A tryptophan on a helix, with a tyrosine about one turn along, marks the binding site on this target, a DUF721 domain-containing protein from unclassified Candidatus Peregrinibacteria. The sequence used may be a single domain of the protein, and the binder is a nanobody (VHH). Nothing here has been assayed: all structures and all effects on binding are a model's predictions.

Target sequence: MPFVPLSTLIPKTAAKYALKETLEASWVVYQCTQILNTDFPQLASSLQVSRYKNKILTIQTQTACVAQEIKLNQANFAKALKQKGIIVNKISLKIGSK

Starting nanobody: QVQLVESGGGLVQAGGSLRLSCAASGSISRINIMGWYRQAPGKQRELVAAIIGDILERYADSVKGRFTISRDNAKNTVYLQMNSLKPGDTAVYYCNLFEFLDGGTKNYWGQGTQVTVSS

The two are predicted to dock like this:
Amino acid sequence: MPFVPLSTLIPKTAAKYALKETLEASWVVYQCTQILNTDFPQLASSLQVSRYKNKILTIQTQTACVAQEIKLNQANFAKALKQKGIIVNKISLKIGSK
Amino acid sequence: QVQLVESGGGLVQAGGSLRLSCAASGSISRINIMGWYRQAPGKQRELVAAIIGDILERYADSVKGRFTISRDNAKNTVYLQMNSLKPGDTAVYYCNLFEFLDGGTKNYWGQGTQVTVSS
Repeated sequence: MPFVPLSTLIPKTAAKYALKETLEASWVVYQCTQILNTDFPQLASSLQVSRYKNKILTIQTQTACVAQEIKLNQANFAKALKQKGIIVNKISLKIGSK
Repeated sequence: QVQLVESGGGLVQAGGSLRLSCAASGSISRINIMGWYRQAPGKQRELVAAIIGDILERYADSVKGRFTISRDNAKNTVYLQMNSLKPGDTAVYYCNLFEFLDGGTKNYWGQGTQVTVSS
């Protein structure tokens, strides 16, 4: 009779669910990055989309000037994301850091 | 450095099929997205299909049910099976690799392969 320990089933189920959530967030980060590369190519090397969780998109920027450019274009950026089925309730801008 | 090489493009009659391949050279991260984009003359490059990890697949609405993305991780190769081709599928098809690394992300593009669908 095949043996499947309960511990292997429970951790695999939880890990599978967490992996799916991680991959879905990765998809959003990817799409946001591609839109920024296409629509704001001058800024792409000075920022990094780092996280998407609870419909909050986090973008790290090298300078406050880059962050201000994102703020000024926030409505157009959100519109482009919505056309791809991505809902962003808030863009969180983190200035300075690697 | 990762390089992407597309192959499998060509001329095909409407209703026909093609299979595109894209091989990635070098080591790539475990968490990555590989995909296919296309660009017709005078248009912006658009997503056709992507595979996230080995689990999630995404398709443009215009190709759902006709195109299938898959990958072979042992060969670091992504495939696009294109069935029921239409003249509107005519474009240069580009392979894309997006990696998640500890220090950030990397975005790689192939040189493209022409697909032409004649009526």

Residues are numbered sequentially along each chain, not by an antibody scheme. At the start, the target's Trp27 is surrounded by the binder's Ile33, Leu47, Ala50, Ile52 and Arg58, while the target's Tyr30 meets the binder's Ile33, Tyr37, Asn96 and Phe98. CDR2 reaches toward Leu19 and Leu23 of the target, and CDR3 toward its Thr33 and Gln34. Each mutant is made from the reference, meaning the best design so far, and compared with it. Mutations are carried forward only when the mutant becomes the new reference.

As the model sees it, Asn107Ser in CDR3 is a loss for binding. The binder's Asn107 hydrogen-bonds to the target's Gln34, whereas the shorter serine only grazes it. The bond from the binder's Asn96 to the same glutamine also disappears. The two asparagines may work as a small polar network, with the reach of one amide holding Gln34 in place for the other.

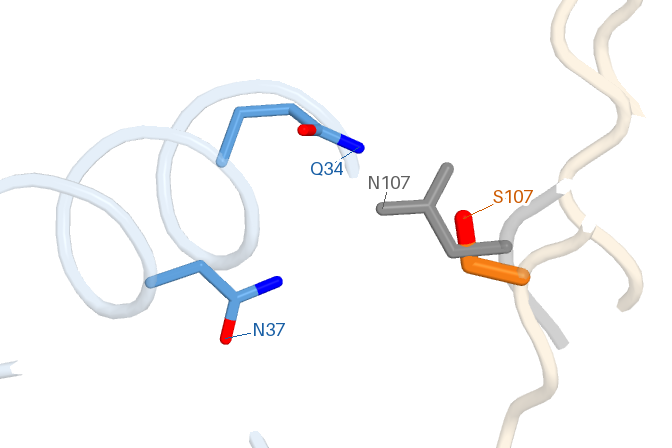
Asn107Ser beside the target's Gln34 and Asn37, with the old side chain in gray, the new one in orange and target residues in blue. Here and below, any dashes link polar atoms that lie close in one sampled model; the text goes by what most predictions agree on, which may be fewer bonds.

If Ile33Tyr and Thr105Leu are engineered into the binder together, the target is predicted to find it a much looser partner. Ile33, in CDR1, lies against the target's Trp27 and Tyr30, and Thr105, in CDR3, just brushes the target's Gln48. The mutant cannot be placed on the target reliably, so its contacts are unknown. A tyrosine could crowd the two target rings, but the effects of the two mutations cannot be separated.

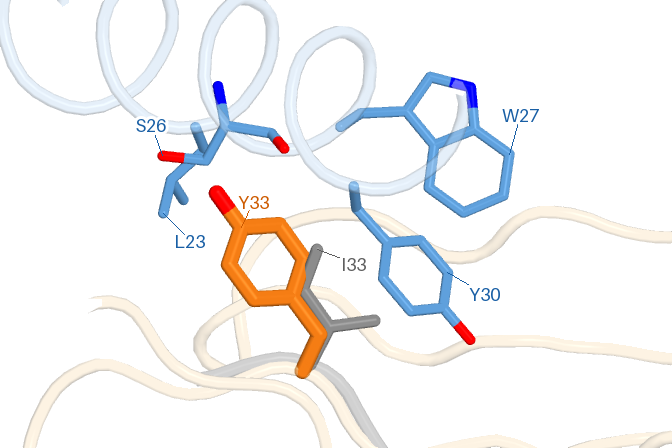
Ile33Tyr, laid onto the reference pose, with the target's Leu23, Ser26, Trp27 and Tyr30.

Given Arg58His in CDR2, the mutant is expected to roughly equal the reference in binding, and the reference stays. Histidine rests against the target's Trp27 as arginine does, which suggests that one flat, polar group can stand in for the other. Two nearby contacts drop out at no clear cost: the binder's Ile55 with the target's Leu23, and the binder's Leu56 with the target's Glu24.

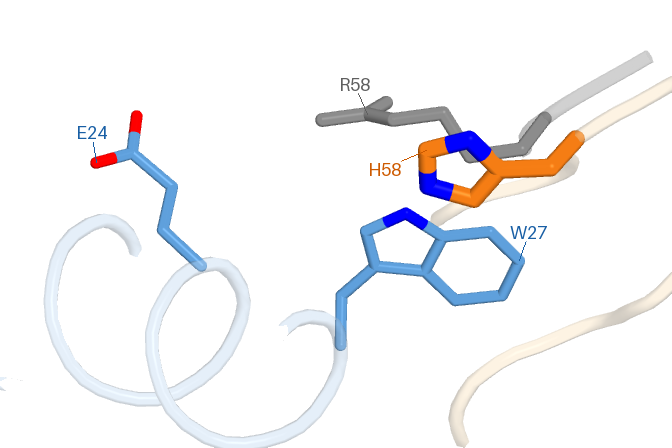
Arg58His with the target's Glu24 and Trp27.

Thr105Asn, when placed in the reference, is predicted to be favorable to binding. The CDR3 threonine has only a marginal contact with the target's Gln48, while asparagine lightly touches Val29, Gln48 and Val49 of the target. Such faint contacts do not explain the gain by themselves, though an amide is well suited to the polar backbone of the strand that carries Gln48 and Val49. This mutant becomes the reference.

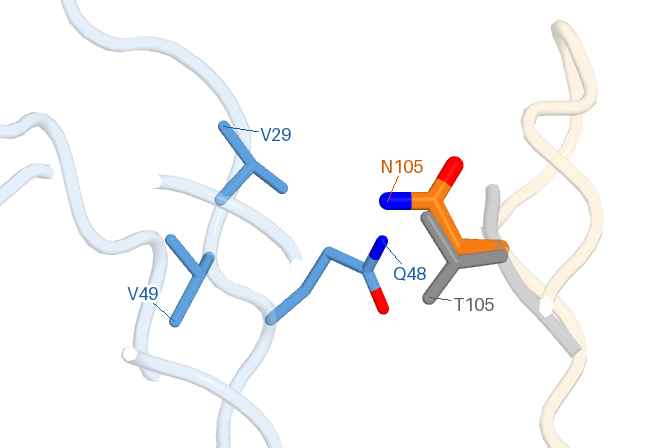
Thr105Asn with the target's Val29, Gln48 and Val49.

Against the target, Ala50Phe makes for a far worse binder in the prediction. Ala50, at the start of CDR2, sets its methyl group directly against the target's Trp27. With phenylalanine there, no trustworthy arrangement of the complex emerges. The likely reason is space: a small residue leaves room for the target's indole, and a phenyl ring would compete for that room.

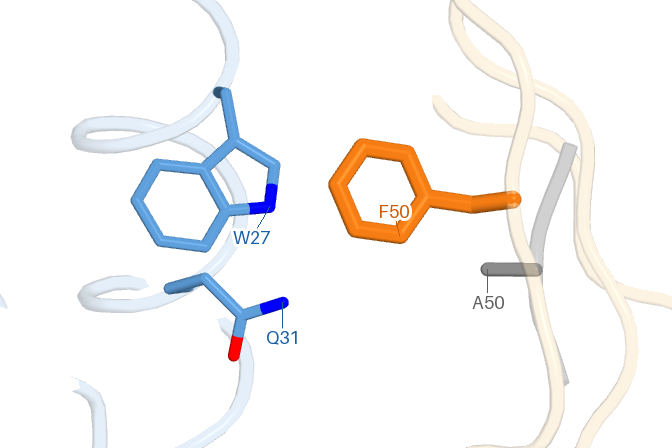
Ala50Phe with the target's Trp27 and Gln31.

For Ile52Val with Gly53Leu, the takeaway is that predicted binding improves. In CDR2, Ile52 touches the target's Leu23 and Trp27, and Gly53 makes no lasting contact. Afterward, Val52 keeps only Leu23, and the new Leu53 leans on that residue too. More nonpolar surface around the target's leucine is a plausible source of the gain, but neither mutation is tested alone. Both enter the reference.

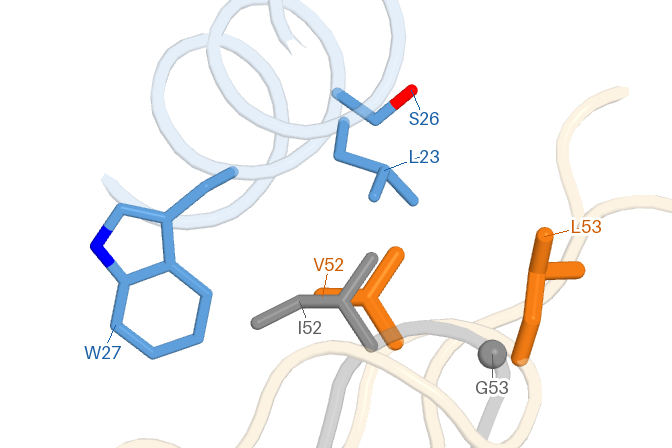
Ile52Val and Gly53Leu with the target's Leu23, Ser26 and Trp27.

In the model's view, Ile33Tyr combined with Asn105Gln is a large loss for binding. Tyr33 keeps the isoleucine's contacts with the target's Trp27 and Tyr30, and adds hydrogen bonds to the target's Ser26 and to its backbone at Leu23 and Trp27. In the current reference, Asn105 lies against the target's Gln48, bonds to it through the binder's own backbone, and also bonds to the backbone of the target's Val49. Gln105 retains all of this except the hydrogen bond to Gln48. The contacts hardly account for so large a drop. Tyr33 is a suspect because both mutants carrying it fare badly, but each has a second mutation.

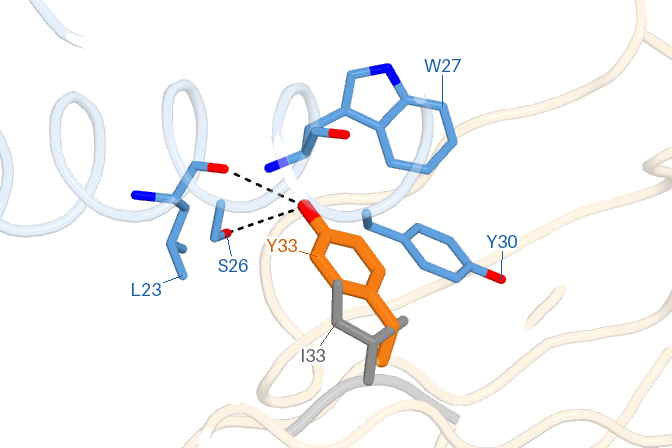
Ile33Tyr with the target's Leu23, Ser26, Trp27 and Tyr30.

With Val52Tyr and Phe98Trp built into the binder, the target is expected to find it a far looser partner. Val52 in CDR2 touches the target's Leu23, and Phe98 in CDR3 lies across the target's Tyr30 and Thr33. The model settles on no dependable complex for the mutant. Both mutations add bulk where the chains already meet, so either or both could be overfilling the interface.

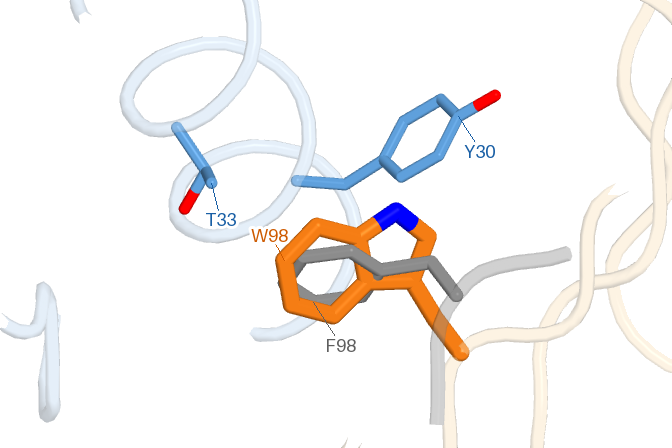
Phe98Trp with the target's Tyr30 and Thr33.

Given Phe98Val alone, the mutant is expected to fall far short of the reference in binding. The binder loses the ring that covers the target's Tyr30 and Thr33, and its position on the target becomes uncertain. Valine is nonpolar too, so hydrophobicity alone seems insufficient here. The size and flat face of phenylalanine probably matter.

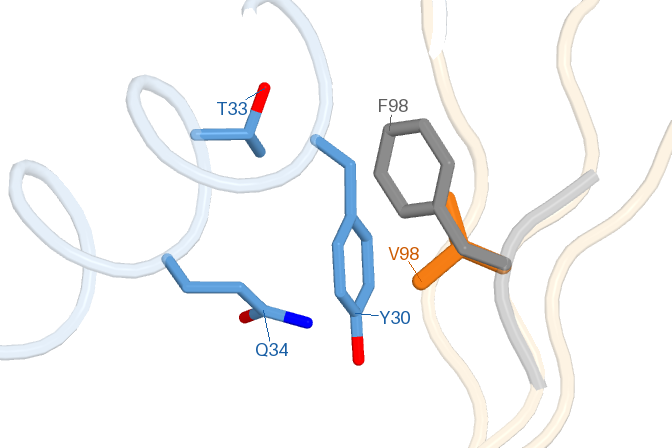
Phe98Val, laid onto the reference pose, with the target's Tyr30, Thr33 and Gln34.

Placed in the reference, Arg58Phe appears strongly unfavorable to predicted binding. The phenyl ring still meets the target's Trp27, as arginine does, so the contacts leave the drop unexplained. Since histidine is tolerated at this CDR2 position, a ring as such is unlikely to be the trouble. The position may need a polar side chain, or one able to carry positive charge.

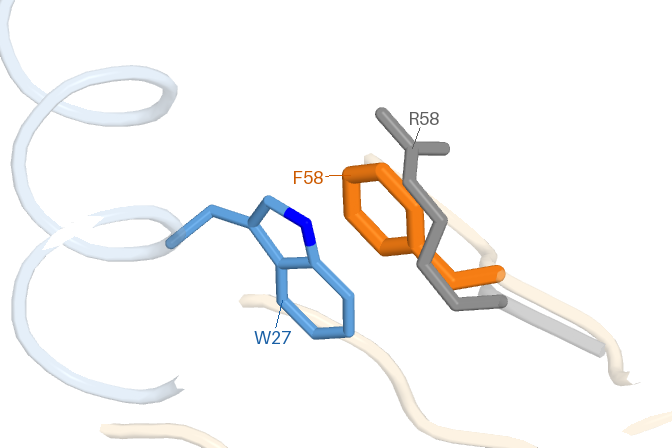
Arg58Phe with the target's Trp27.

Asn96Gly makes for a much worse binder against the target, according to the model. Asn96, at the base of CDR3, sits against the target's Tyr30 and hydrogen-bonds to both Tyr30 and Gln34. Glycine has no side chain to do either job, and the mutant finds no convincing position on the target. Losing an amide that links two target residues is the likely cause, perhaps along with a more flexible loop.

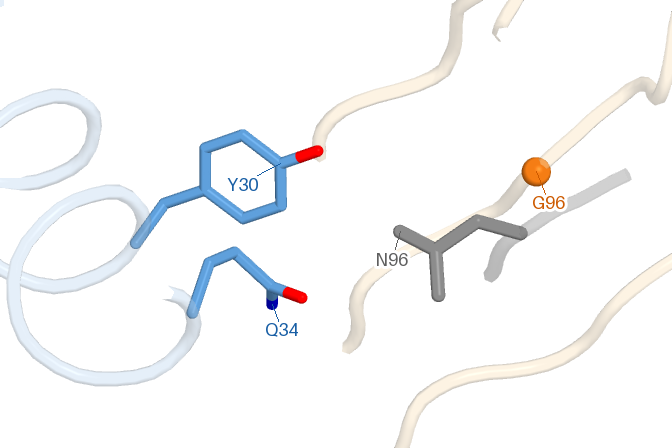
Asn96Gly with the target's Tyr30 and Gln34.

The takeaway for Asn96His with Phe98Lys is that computed binding deteriorates sharply. Both CDR3 residues normally contact the target's Tyr30, with Asn96 also reaching its Gln34 and Phe98 its Thr33. The mutant's binding mode is unresolved. Histidine may not reproduce the amide's bonding geometry, and lysine brings a charge to a spot that held a nonpolar ring, but the share of each is unknown.

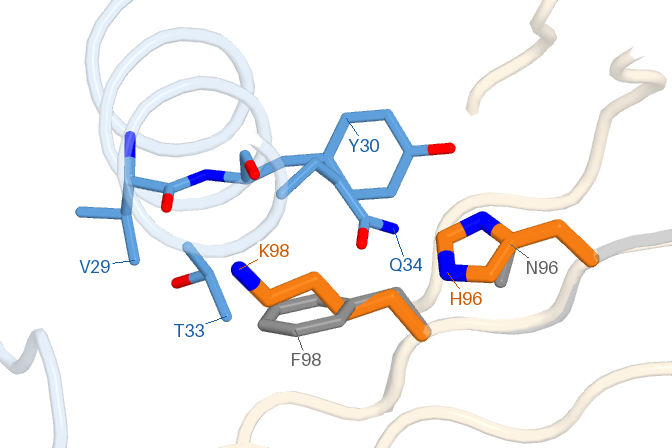
Asn96His and Phe98Lys, laid onto the reference pose, with the target's Val29, Tyr30, Thr33 and Gln34.

By the model's reckoning, Phe100Tyr is a loss for binding. Phe100, in CDR3, rests on the target's Ser26 and Val29. Tyrosine keeps both contacts, and also touches the target's Ser50 and hydrogen-bonds to its backbone. These additions do not explain a decline. One possibility is that the new bond fails to repay the cost of taking the hydroxyl out of water.

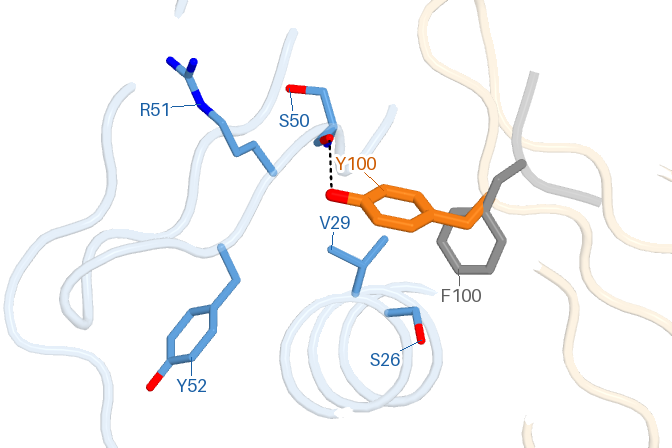
Phe100Tyr with the target's Ser26, Val29, Ser50, Arg51 and Tyr52.

If Phe98Tyr is engineered into the binder, the target is predicted to find it a much looser partner. The ring still covers the target's Tyr30 and Thr33 and gains a hydrogen bond to Thr33. Elsewhere in CDR3, however, Asn105 loses its bond to the backbone of the target's Val49, so accommodating the hydroxyl may shift the loop. Taken with the valine result, this suggests that position 98 needs a close match in both shape and polarity.

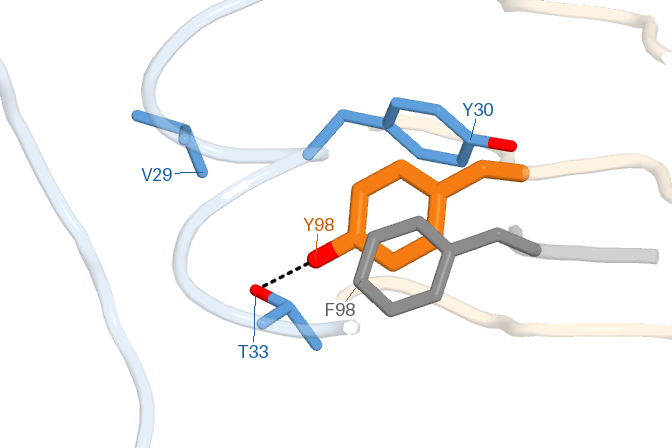
Phe98Tyr with the target's Val29, Tyr30 and Thr33.

Given Leu56Ser in CDR2, the mutant is expected to bind about as well as the reference, which is retained. Serine still touches the target's Leu23, as leucine does. Meanwhile, the binder's Leu53 picks up the target's Ser26, and the binder's Ile33 loses contact with the target's Trp27. A large nonpolar side chain seems dispensable at position 56, perhaps because other CDR2 residues already cover Leu23.

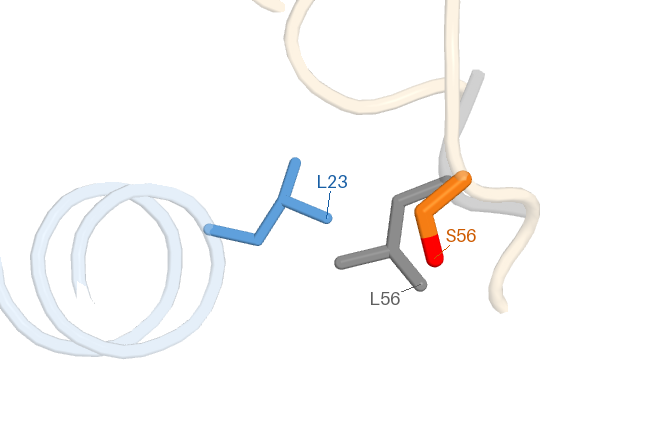
Leu56Ser with the target's Leu23.

Arg58Lys, when placed in the reference, seems essentially inconsequential for predicted binding and is not carried forward. Lysine keeps arginine's contact with the target's Trp27 and forms a salt bridge with its Glu24, which the binder's Leu56 now touches as well. A positive charge appears to suit this spot, but the salt bridge brings no clear gain, as is common for ion pairs exposed to water.

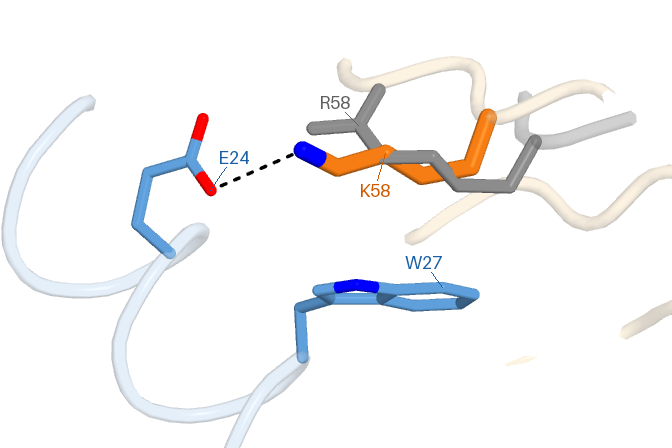
Arg58Lys with the target's Glu24 and Trp27.

Against the target, Arg58Glu makes for a far worse binder in the computed comparison. The arginine contact with the target's Trp27 gives way to a complex that cannot be modelled with any assurance. A carboxylate is probably ill suited both to the electron-rich indole and to the target's nearby Glu24. Polarity alone therefore seems insufficient: the three tolerated residues, arginine, lysine and histidine, can all carry positive charge, whereas phenylalanine and glutamate cannot.

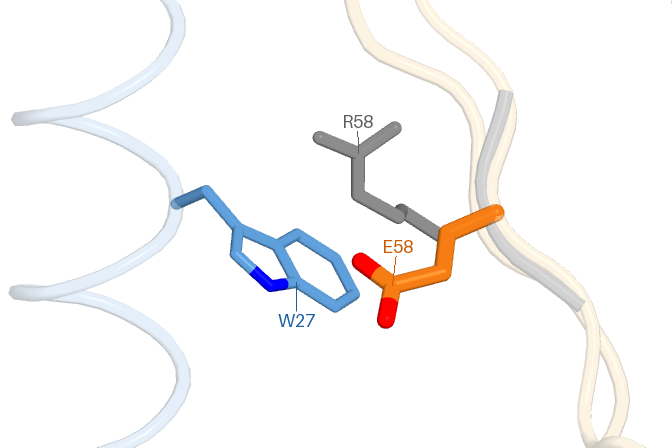
Arg58Glu, laid onto the reference pose, with the target's Trp27.

For Leu53Met, the takeaway is that modelled binding improves. Leucine at this CDR2 position presses against the target's Leu23, whereas methionine only skims it, so the gain is not evident from the contacts. An unbranched, flexible side chain may simply be easier to accommodate in the loop. The mutant becomes the reference, with Met53 replacing Leu53.

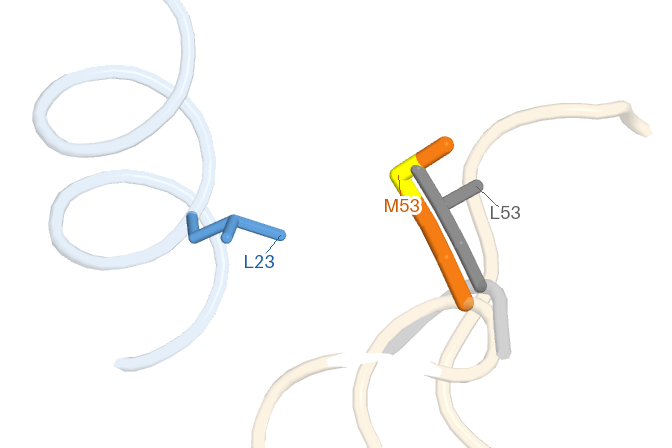
Leu53Met with the target's Leu23.

As modelled, Leu56Phe together with Asn96Tyr is a large loss for binding. Leu56 in CDR2 contacts the target's Leu23, and Asn96 in CDR3 bonds to the target's Tyr30 and Gln34. With rings at both positions, the prediction yields no well-defined complex. Asn96Tyr is the likelier cause, since position 56 accepts serine while every mutant altered at position 96 fares badly. Phenylalanine at 56 is not tested alone, however, and could contribute.

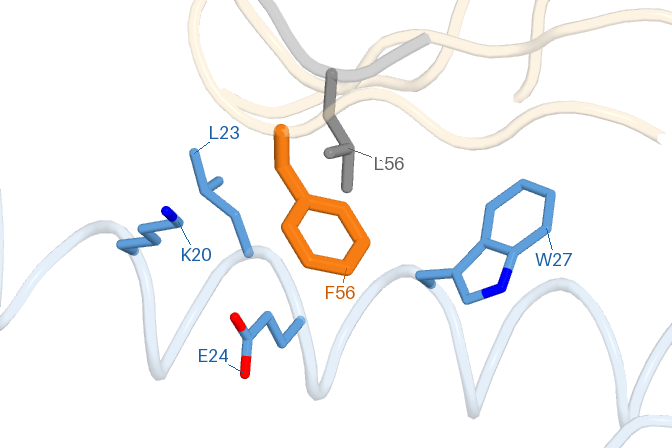
Leu56Phe with the target's Lys20, Leu23, Glu24 and Trp27.

The best design overall is the reference established by Leu53Met, which differs from the start by Ile52Val, Gly53Met and Thr105Asn. It is predicted to bind far better than the starting nanobody, and its interface is modelled with confidence.

Final nanobody: QVQLVESGGGLVQAGGSLRLSCAASGSISRINIMGWYRQAPGKQRELVAAIVMDILERYADSVKGRFTISRDNAKNTVYLQMNSLKPGDTAVYYCNLFEFLDGGNKNYWGQGTQVTVSS

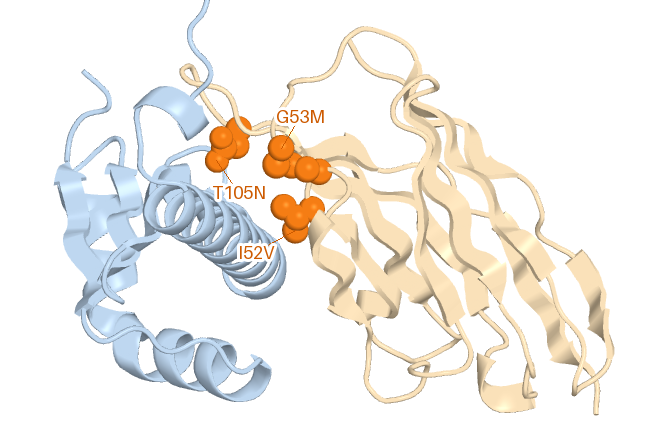
The whole final complex, with the target in pale blue, the binder in pale orange and the side chains that differ from the start as orange spheres.

The predictions favor a binder that fits closely around the target's Trp27 and Tyr30. On the binder, that means a small residue at 50, phenylalanine at 98 and the amide of Asn96, which bonds to the target's Tyr30 and shares its Gln34 with Asn107. Binder position 58, beside the tryptophan, does best with a side chain that can be positively charged. Ile33 is worth keeping, although it is only ever changed alongside another residue. The framework's Tyr37 and Leu47, along with Ile55 in CDR2, also make contacts but are untested.

The predicted gains lie at the edges of this core. Near the target's Leu23, the favored binder residues are the nonpolar Val52 and Met53, while position 56 accepts either leucine or serine. At the target's strand, the favored residue is Asn105, which in the final design bonds to the backbone of Val49. The predictions argue against a bulky ring at binder position 50, phenylalanine or glutamate at 58, smaller side chains at 96, 98 or 107, and a hydroxyl on Phe98 or Phe100, even where that hydroxyl makes a new hydrogen bond.